# Nanobody variants against an archaeal SUI1 domain protein

A phenylalanine in a loop, between a glycine and an aspartate, marked this site on a SUI1 domain-containing protein from a Thermoplasmata archaeon. The site also took in a second loop and parts of nearby helices, including the N-terminal one.

Target: MSPDEFDEILSALDRETARIRVRAEPRRYNKPATVISGFPPGVDLAETTRALKNRLATGGSVVDGEVYLQGDHRARIREELARLGFDPETIEISDAALPKRGRRG

Starting nanobody: EVQLVESGGGLVQPGGSLRLSCVGSGRTDSVNGMGWYRQAPGQEPEFLARILNGGITIYADSVKGRFTISRDLAKSTVYLQMDYLKPEDTAVYYCNARDGWSRTLAWGQGTQVTVSS

Structure prediction before any mutation:
């Protein structure tokens, strides 16, 4: 197999397995959380979370293979994941609306 | 453009260790991640490990715990430390540089690793 065929096969495999998904969820204290899932197998999620927390100046943790970040970071998360080296084309961000944070009632 | 040169392959006994090196040159400022792949005769290529620009590492399950990827940014070099080598690790090992997860900038020429008695 030539290097060019090699590269095309491996790139296709990477795209098929790397479906990073980002959503926001309502959480306590009227603050949303950003939840990131679908990282490729073998990614160091603890270090990934640490890097994102630093870049976004927020709290977060890893729970059951997902990264949780305080706040709704969907506007910035594609760029920040790209800075870490993840392919922005493999990232799908949910546009689902959340109840507004801070709404009276 | 980016050029990659692998080295460190060779013949080793089962249970032994090797450290592969991949030296990058040229326009390396666009590289966001570097990784290692291998192909044994008659088999499909296999992803082994990648280290991303932020230092995050990714390992295939088949090599986790035995192989360690690392880098020396000052030397534009990525390493693959391979421990507890088995005959089934015999393959040509390729270094790869990417601008992101899926866009390849370059492949190395490959370095042969042979694990046999």
């Amino acid at each position: 197999m030539s290097p060019d065929e090699f590269d095309e096969i491996l790139s296709a495999l990477d795209r098929e397995t790397a479906r990073i998904r980002v959503r926001a969820e309502p959480r306590r204290y009227n603050k949303p959380a950003t939840v990131i899932s679908g990282f490729p197998p073998g990614v160091d999620l603890a270090e990934t979370t640490r890097a994102l927390k630093n870049r976004l100046a927020t709290g977060g943790s890893v729970v059951d293979g997902e990264v949780y970040l305080q706040g709704d970071h969907r506007a910035r998360i594609r760029e920040e994941l790209a800075r870490l080296g993840f392919d922005p084309e493999t990232i799908e961000i949910s546009d689902a609306a959340l109840p507004k944070r801070g709404r009276r009632g | 453009e980016v050029q990659l040169v692998e080295s460190g392959g060779g013949l080793v006994q089962p249970g032994g260790s090797l450290r592969l090196s991949c030296v990058g040159s040229g326009r390396t400022d666009s590289v966001n991640g570097m990784g290692w792949y291998r192909q044994a005769p008659g088999q499909e290529p296999e992803f082994l490990a990648r280290i991303l620009n932020g230092g995050i590492t990714i390992y295939a399950d088949s090599v986790k715990g035995r192989f360690t990827i690392s880098r020396d940014l000052a030397k534009s070099t990525v390493y693959l430390q391979m421990d507890y080598l088995k005959p089934e690790d015999t393959a040509v090992y390729y270094c790869n540089a990417r601008d992101g997860w899926s866009r390849t900038l370059a492949w190395g020429q490959g370095t042969q690793v042979t694990v046999s008695s």

All structures and effects came from prediction, and none was confirmed by experiment. Nanobody numbering runs sequentially along the chain. Every replacement was made in the nanobody and judged against the current lead, initially the starting design.

## 1. R98Q

Arg98 in CDR3 formed a salt bridge with target Asp14. Glutamine was disfavored by the calculation, and no reliable complex emerged. The shorter, neutral side chain probably could not stand in for the charge pair.

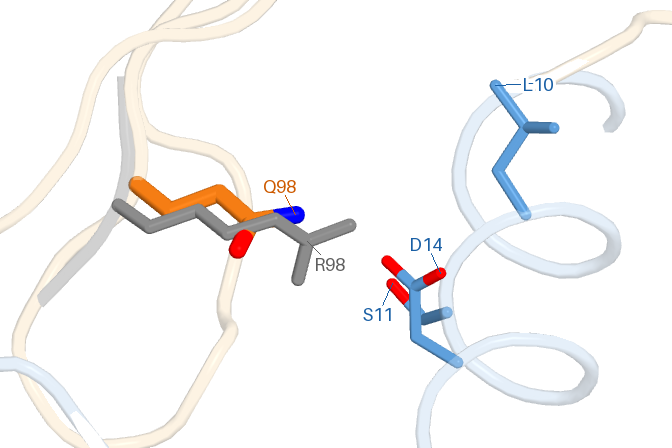
R98Q near target Leu10, Ser11 and Asp14, with the old side chain gray, the new one orange and the target's residues blue. Dashes in these pictures mark polar contacts in a single prediction; the discussion ignores those that don't recur across predictions.

## 2. T57Y

Thr57 in CDR2 shared a backbone-to-backbone hydrogen bond with target Asp44. The predicted effect of tyrosine was negative. The binding mode became uncertain, perhaps because the large ring fitted poorly beside this pairing.

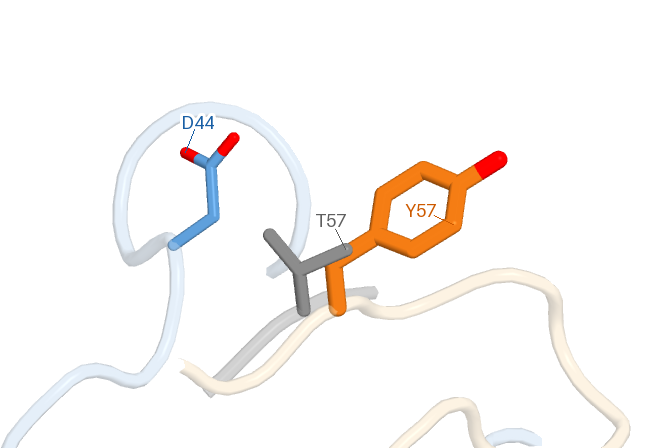
T57Y beside target Asp44.

## 3. Y59N

The backbone of Tyr59 in CDR2 was hydrogen-bonded to that of target Gly42. Asparagine was predicted to improve binding, and Y59N entered the current lead. The same bond persisted, so the ring appeared dispensable, although the contacts did not explain the gain.

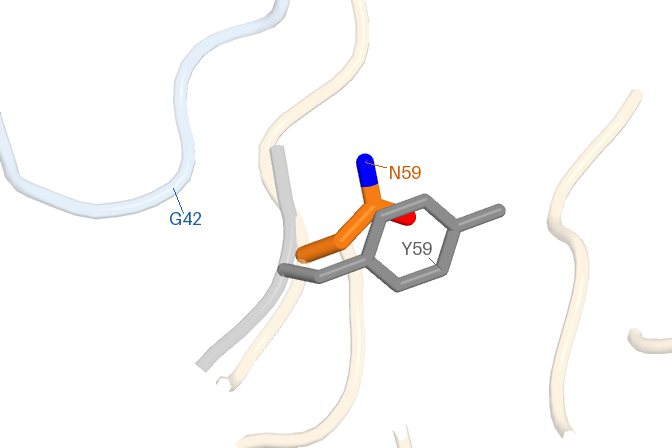
Y59N beside target Gly42.

## 4. T104I

Thr104 in CDR3 lay against target Asp7 and hydrogen-bonded to it. Isoleucine made essentially no difference in silico and was not kept. It only grazed target Ser11, while nanobody Trp101 gained contact with target Phe86. Either the hydrogen bond mattered little or that packing offset its loss.

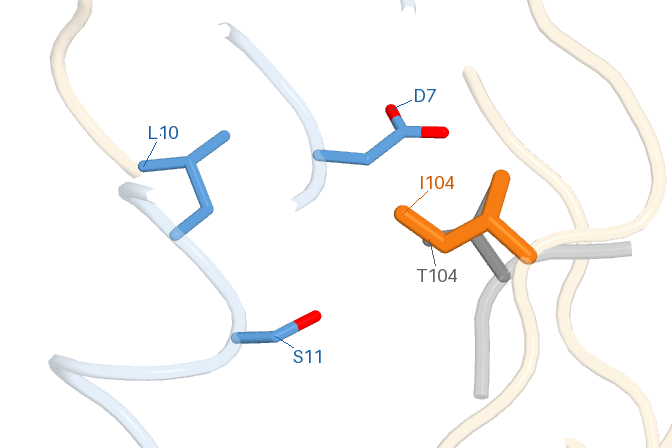
T104I with target Asp7, Leu10 and Ser11.

## 5. I56F

Ile56 in CDR2 nestled against target Glu47, Thr48 and Leu84. With phenylalanine, the nanobody was expected to be a much weaker binder. It could not be placed reliably, which suggested that a broad, rigid ring did not suit the space between these helices.

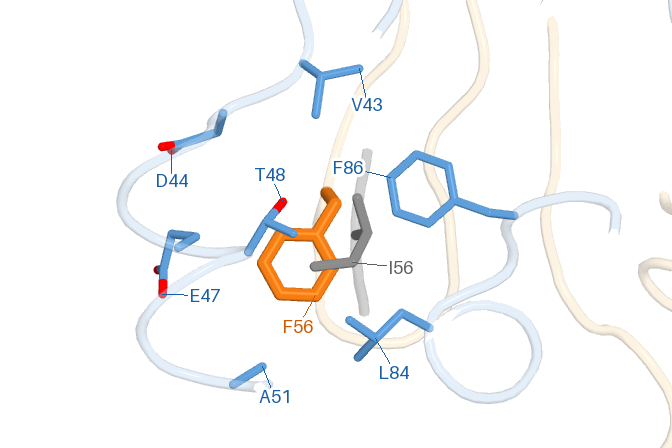
I56F among target Val43, Asp44, Glu47, Thr48, Ala51, Leu84 and Phe86.

## 6. S102D

In the current lead, Ser102 of CDR3 lightly brushed target Ser11, Asp14 and Asp87. The aspartate variant underperformed in silico and had no dependable docked structure. An added negative charge was plausibly repelled by the target's aspartates.

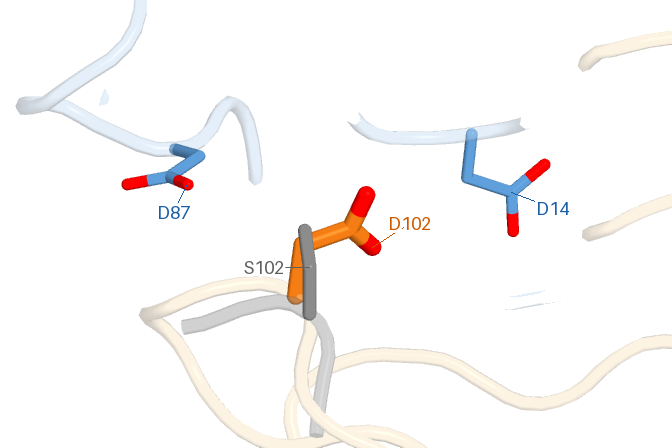
S102D with target Asp14 and Asp87.

## 7. L52F

Leu52 in CDR2 rested on target Leu84, Gly85 and Phe86. The calculation strongly disfavored phenylalanine and left the arrangement of the complex unresolved. The side chain was still hydrophobic, so its size or shape was the likelier problem.

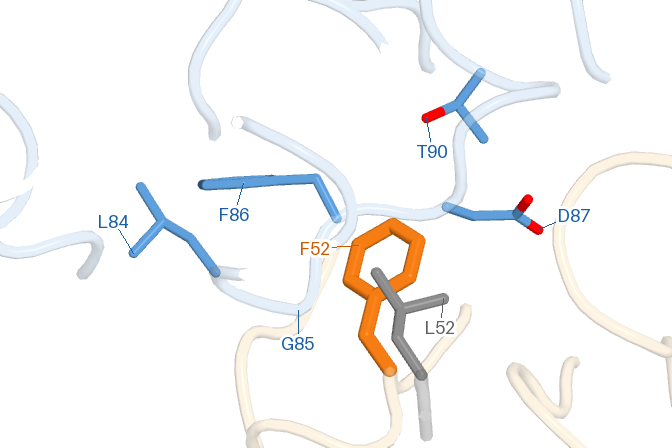
L52F near target Leu84, Gly85, Phe86, Asp87 and Thr90.

## 8. L52Q

Glutamine next replaced the same leucine, over target Leu84, Gly85 and Phe86. It was predicted to impair binding severely, and no trustworthy pose was found. A polar amide probably matched this nonpolar patch badly. Together with L52F, this suggested a need for both hydrophobicity and a compact shape.

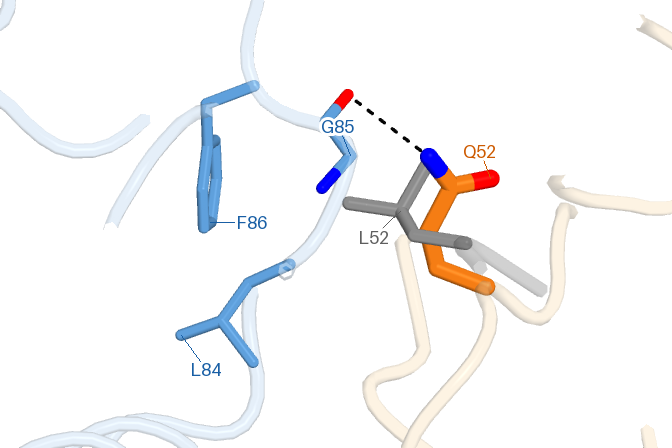
L52Q with target Leu84, Gly85 and Phe86.

## 9. G54T

Gly54 in CDR2 made a main-chain hydrogen bond with the backbone of target Leu84. For threonine, the predicted effect was strongly negative, and the complex was poorly defined. Glycine permits tight turns and close approaches that a β-branched residue may have prevented.

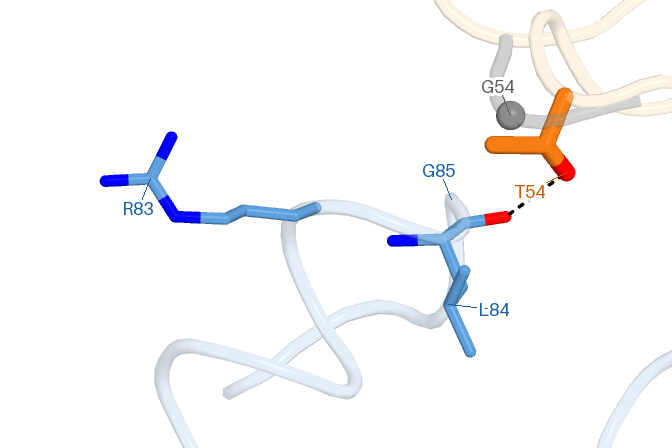
G54T near target Arg83, Leu84 and Gly85.

## 10. T57H

Histidine replaced Thr57, whose contact was the backbone pairing with target Asp44. This variant outperformed the current lead in silico and succeeded it, carrying Y59N/T57H. His57 kept the pairing, lay against target Glu47 and hydrogen-bonded to it through both side chain and backbone. Nanobody Ile56 also gained packing on target Phe86. The imidazole seemingly offered a polar group at a suitable reach, where threonine was too short and tyrosine too long.

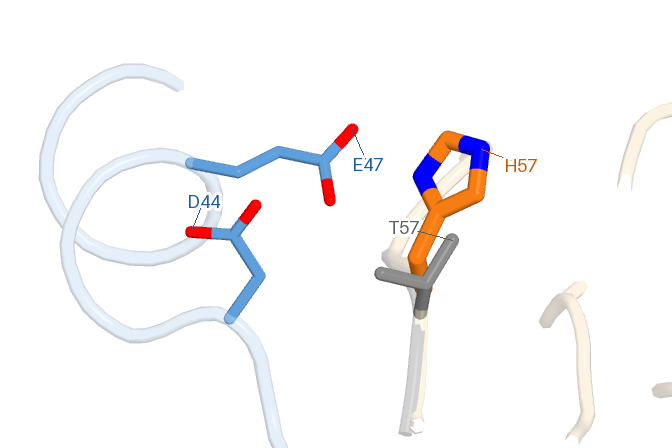
T57H with target Asp44 and Glu47.

## 11. G100H

Gly100 in CDR3 had no consistent contact with the target. Histidine left predicted binding about the same and was not adopted. It merely skimmed target Asp87 and Pro88, as might be expected of a roomy position at the rim.

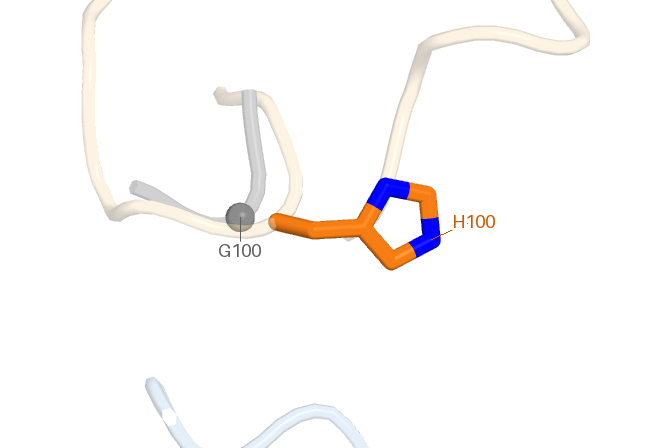
G100H, with no target residue close enough to be drawn.

## 12. W101H

Trp101 in CDR3 leaned on target Asp87 in the current lead. Histidine was favored by the calculation, and the lead became Y59N/T57H/W101H. His101 made only glancing contact with target Asp87 and Glu89. A smaller polar ring may have suited this acidic edge, but such faint contacts left the gain largely unexplained.

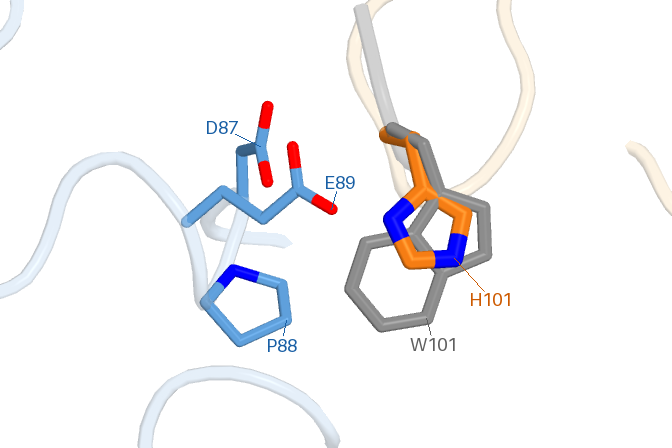
W101H near target Asp87, Pro88 and Glu89.

## 13. H57T

His57, hydrogen-bonded to target Asp44 and Glu47, was returned to threonine. The reversion was expected to be a weaker binder, so histidine stayed. The Asp44 pairing survived, but the Glu47 bonds disappeared, as did the packing of nanobody Ile56 on target Phe86. A new hydrogen bond from nanobody Asn32 to the backbone of target Gly85 apparently did not compensate.

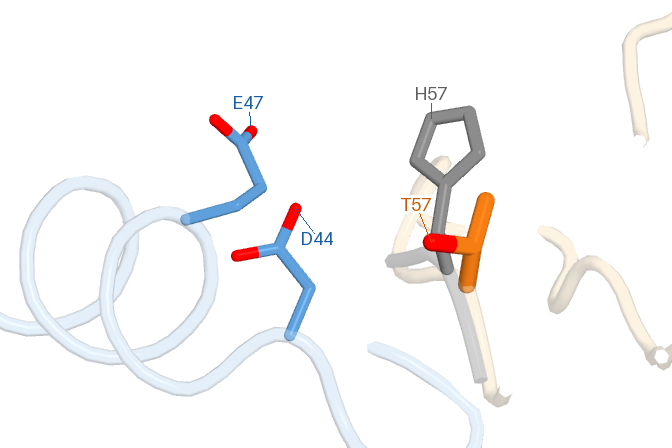
H57T with target Asp44 and Glu47.

## 14. G54M

Methionine replaced Gly54, the backbone partner of target Leu84. The variant underperformed in silico. Met54 rested on Leu84, but the backbone bond was lost and nanobody Ile56 no longer reached target Phe86. With threonine also disfavored, a side chain here seemed to disturb the seating of CDR2.

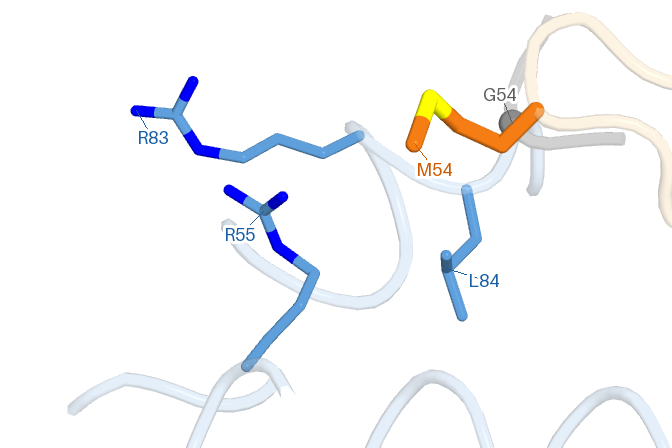
G54M near target Arg55, Arg83 and Leu84.

## 15. H101Y

His101 was only in light contact with target Asp87 and Glu89. The predicted effect of tyrosine was neutral, and histidine was retained. Tyr101 settled against target Pro88 and Glu89, yet this fuller contact brought no advantage. Either single ring appeared acceptable where the bulkier tryptophan had done less well.

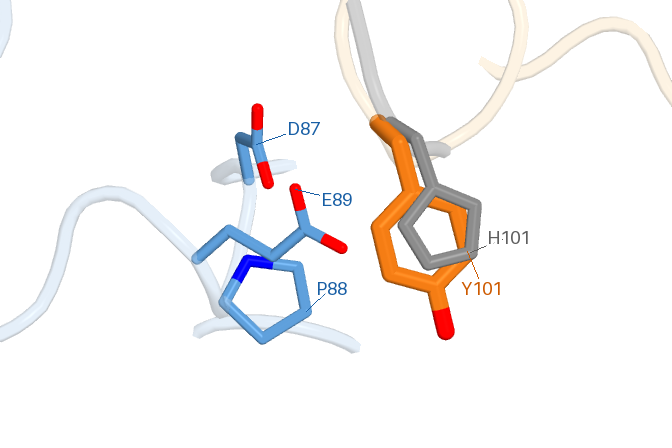
H101Y with target Asp87, Pro88 and Glu89.

## 16. I56R

Ile56 now sat against target Glu47, Thr48 and Phe86. Arginine was predicted to impair binding sharply and gave no well-defined complex. Despite the nearby acidic residues, a long, charged side chain probably could not replace the snug nonpolar packing.

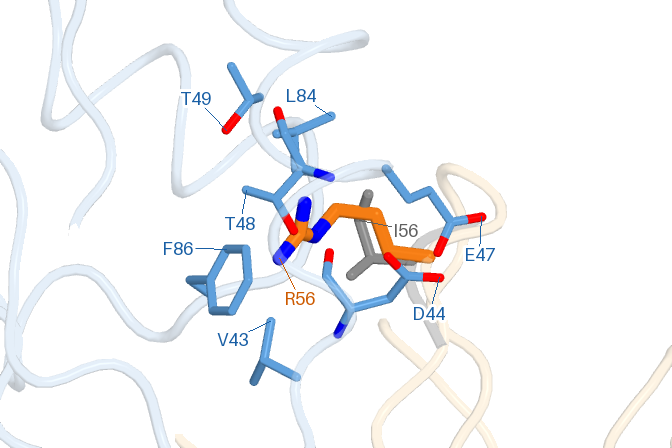
I56R, laid onto the earlier design's pose, with target Val43, Asp44, Glu47, Thr48, Thr49, Leu84 and Phe86.

## 17. I56M

Methionine took the place of Ile56 against target Glu47, Thr48 and Phe86. It was heavily disfavored by the calculation, and its docking was uncertain. Since phenylalanine and arginine had also fared badly, hydrophobicity alone seemed insufficient, and isoleucine's short, branched shape probably mattered.

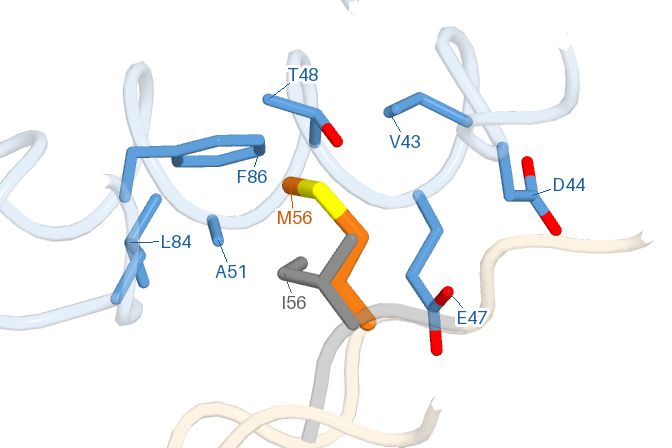
I56M, laid onto the earlier design's pose, with target Val43, Asp44, Glu47, Thr48, Ala51, Leu84 and Phe86.

## What the predictions favor at this site

The best design was Y59N/T57H/W101H. It had a confidently modelled interface and was predicted to bind far better than the start.

Final nanobody: EVQLVESGGGLVQPGGSLRLSCVGSGRTDSVNGMGWYRQAPGQEPEFLARILNGGIHINADSVKGRFTISRDLAKSTVYLQMDYLKPEDTAVYYCNARDGHSRTLAWGQGTQVTVSS

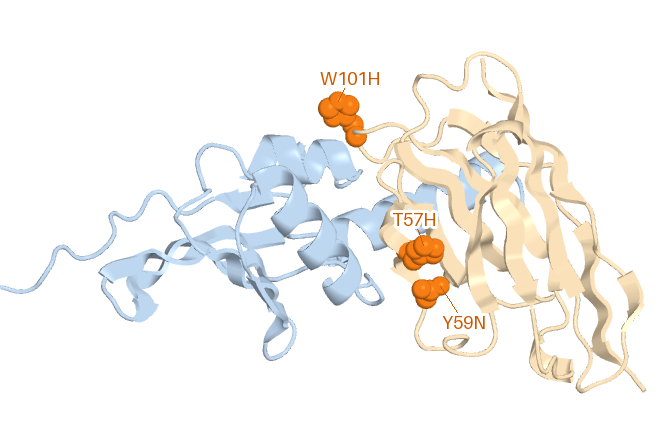
The final complex, with the target pale blue, the nanobody pale orange and the side chains that differ from the start as orange spheres.

The predictions favored a closely fitted CDR2, with compact aliphatic side chains at Leu52, over target Gly85 and Phe86, and at Ile56, against target Glu47, Thr48 and Phe86. Gly54, His57 and Asn59 supplied backbone bonds to target Leu84, Asp44 and Gly42, respectively. Position 54 did best with no side chain, 57 with a histidine reaching target Glu47, and 59 with asparagine rather than tyrosine.

In CDR3, the calculations favored the positive charge of Arg98 opposite target Asp14 and a single ring at 101, while 100 and 104 tolerated the replacements tried. Framework residues Tyr37, Pro45, Tyr94 and Trp107 together covered target Phe6 and Leu10, but were never varied.

The changes to avoid, by these predictions, were aromatic, polar or long flexible side chains at 52 and 56, any side chain at 54, tyrosine at 57, a neutral residue at 98, and an acid at 102 beside the target's aspartates.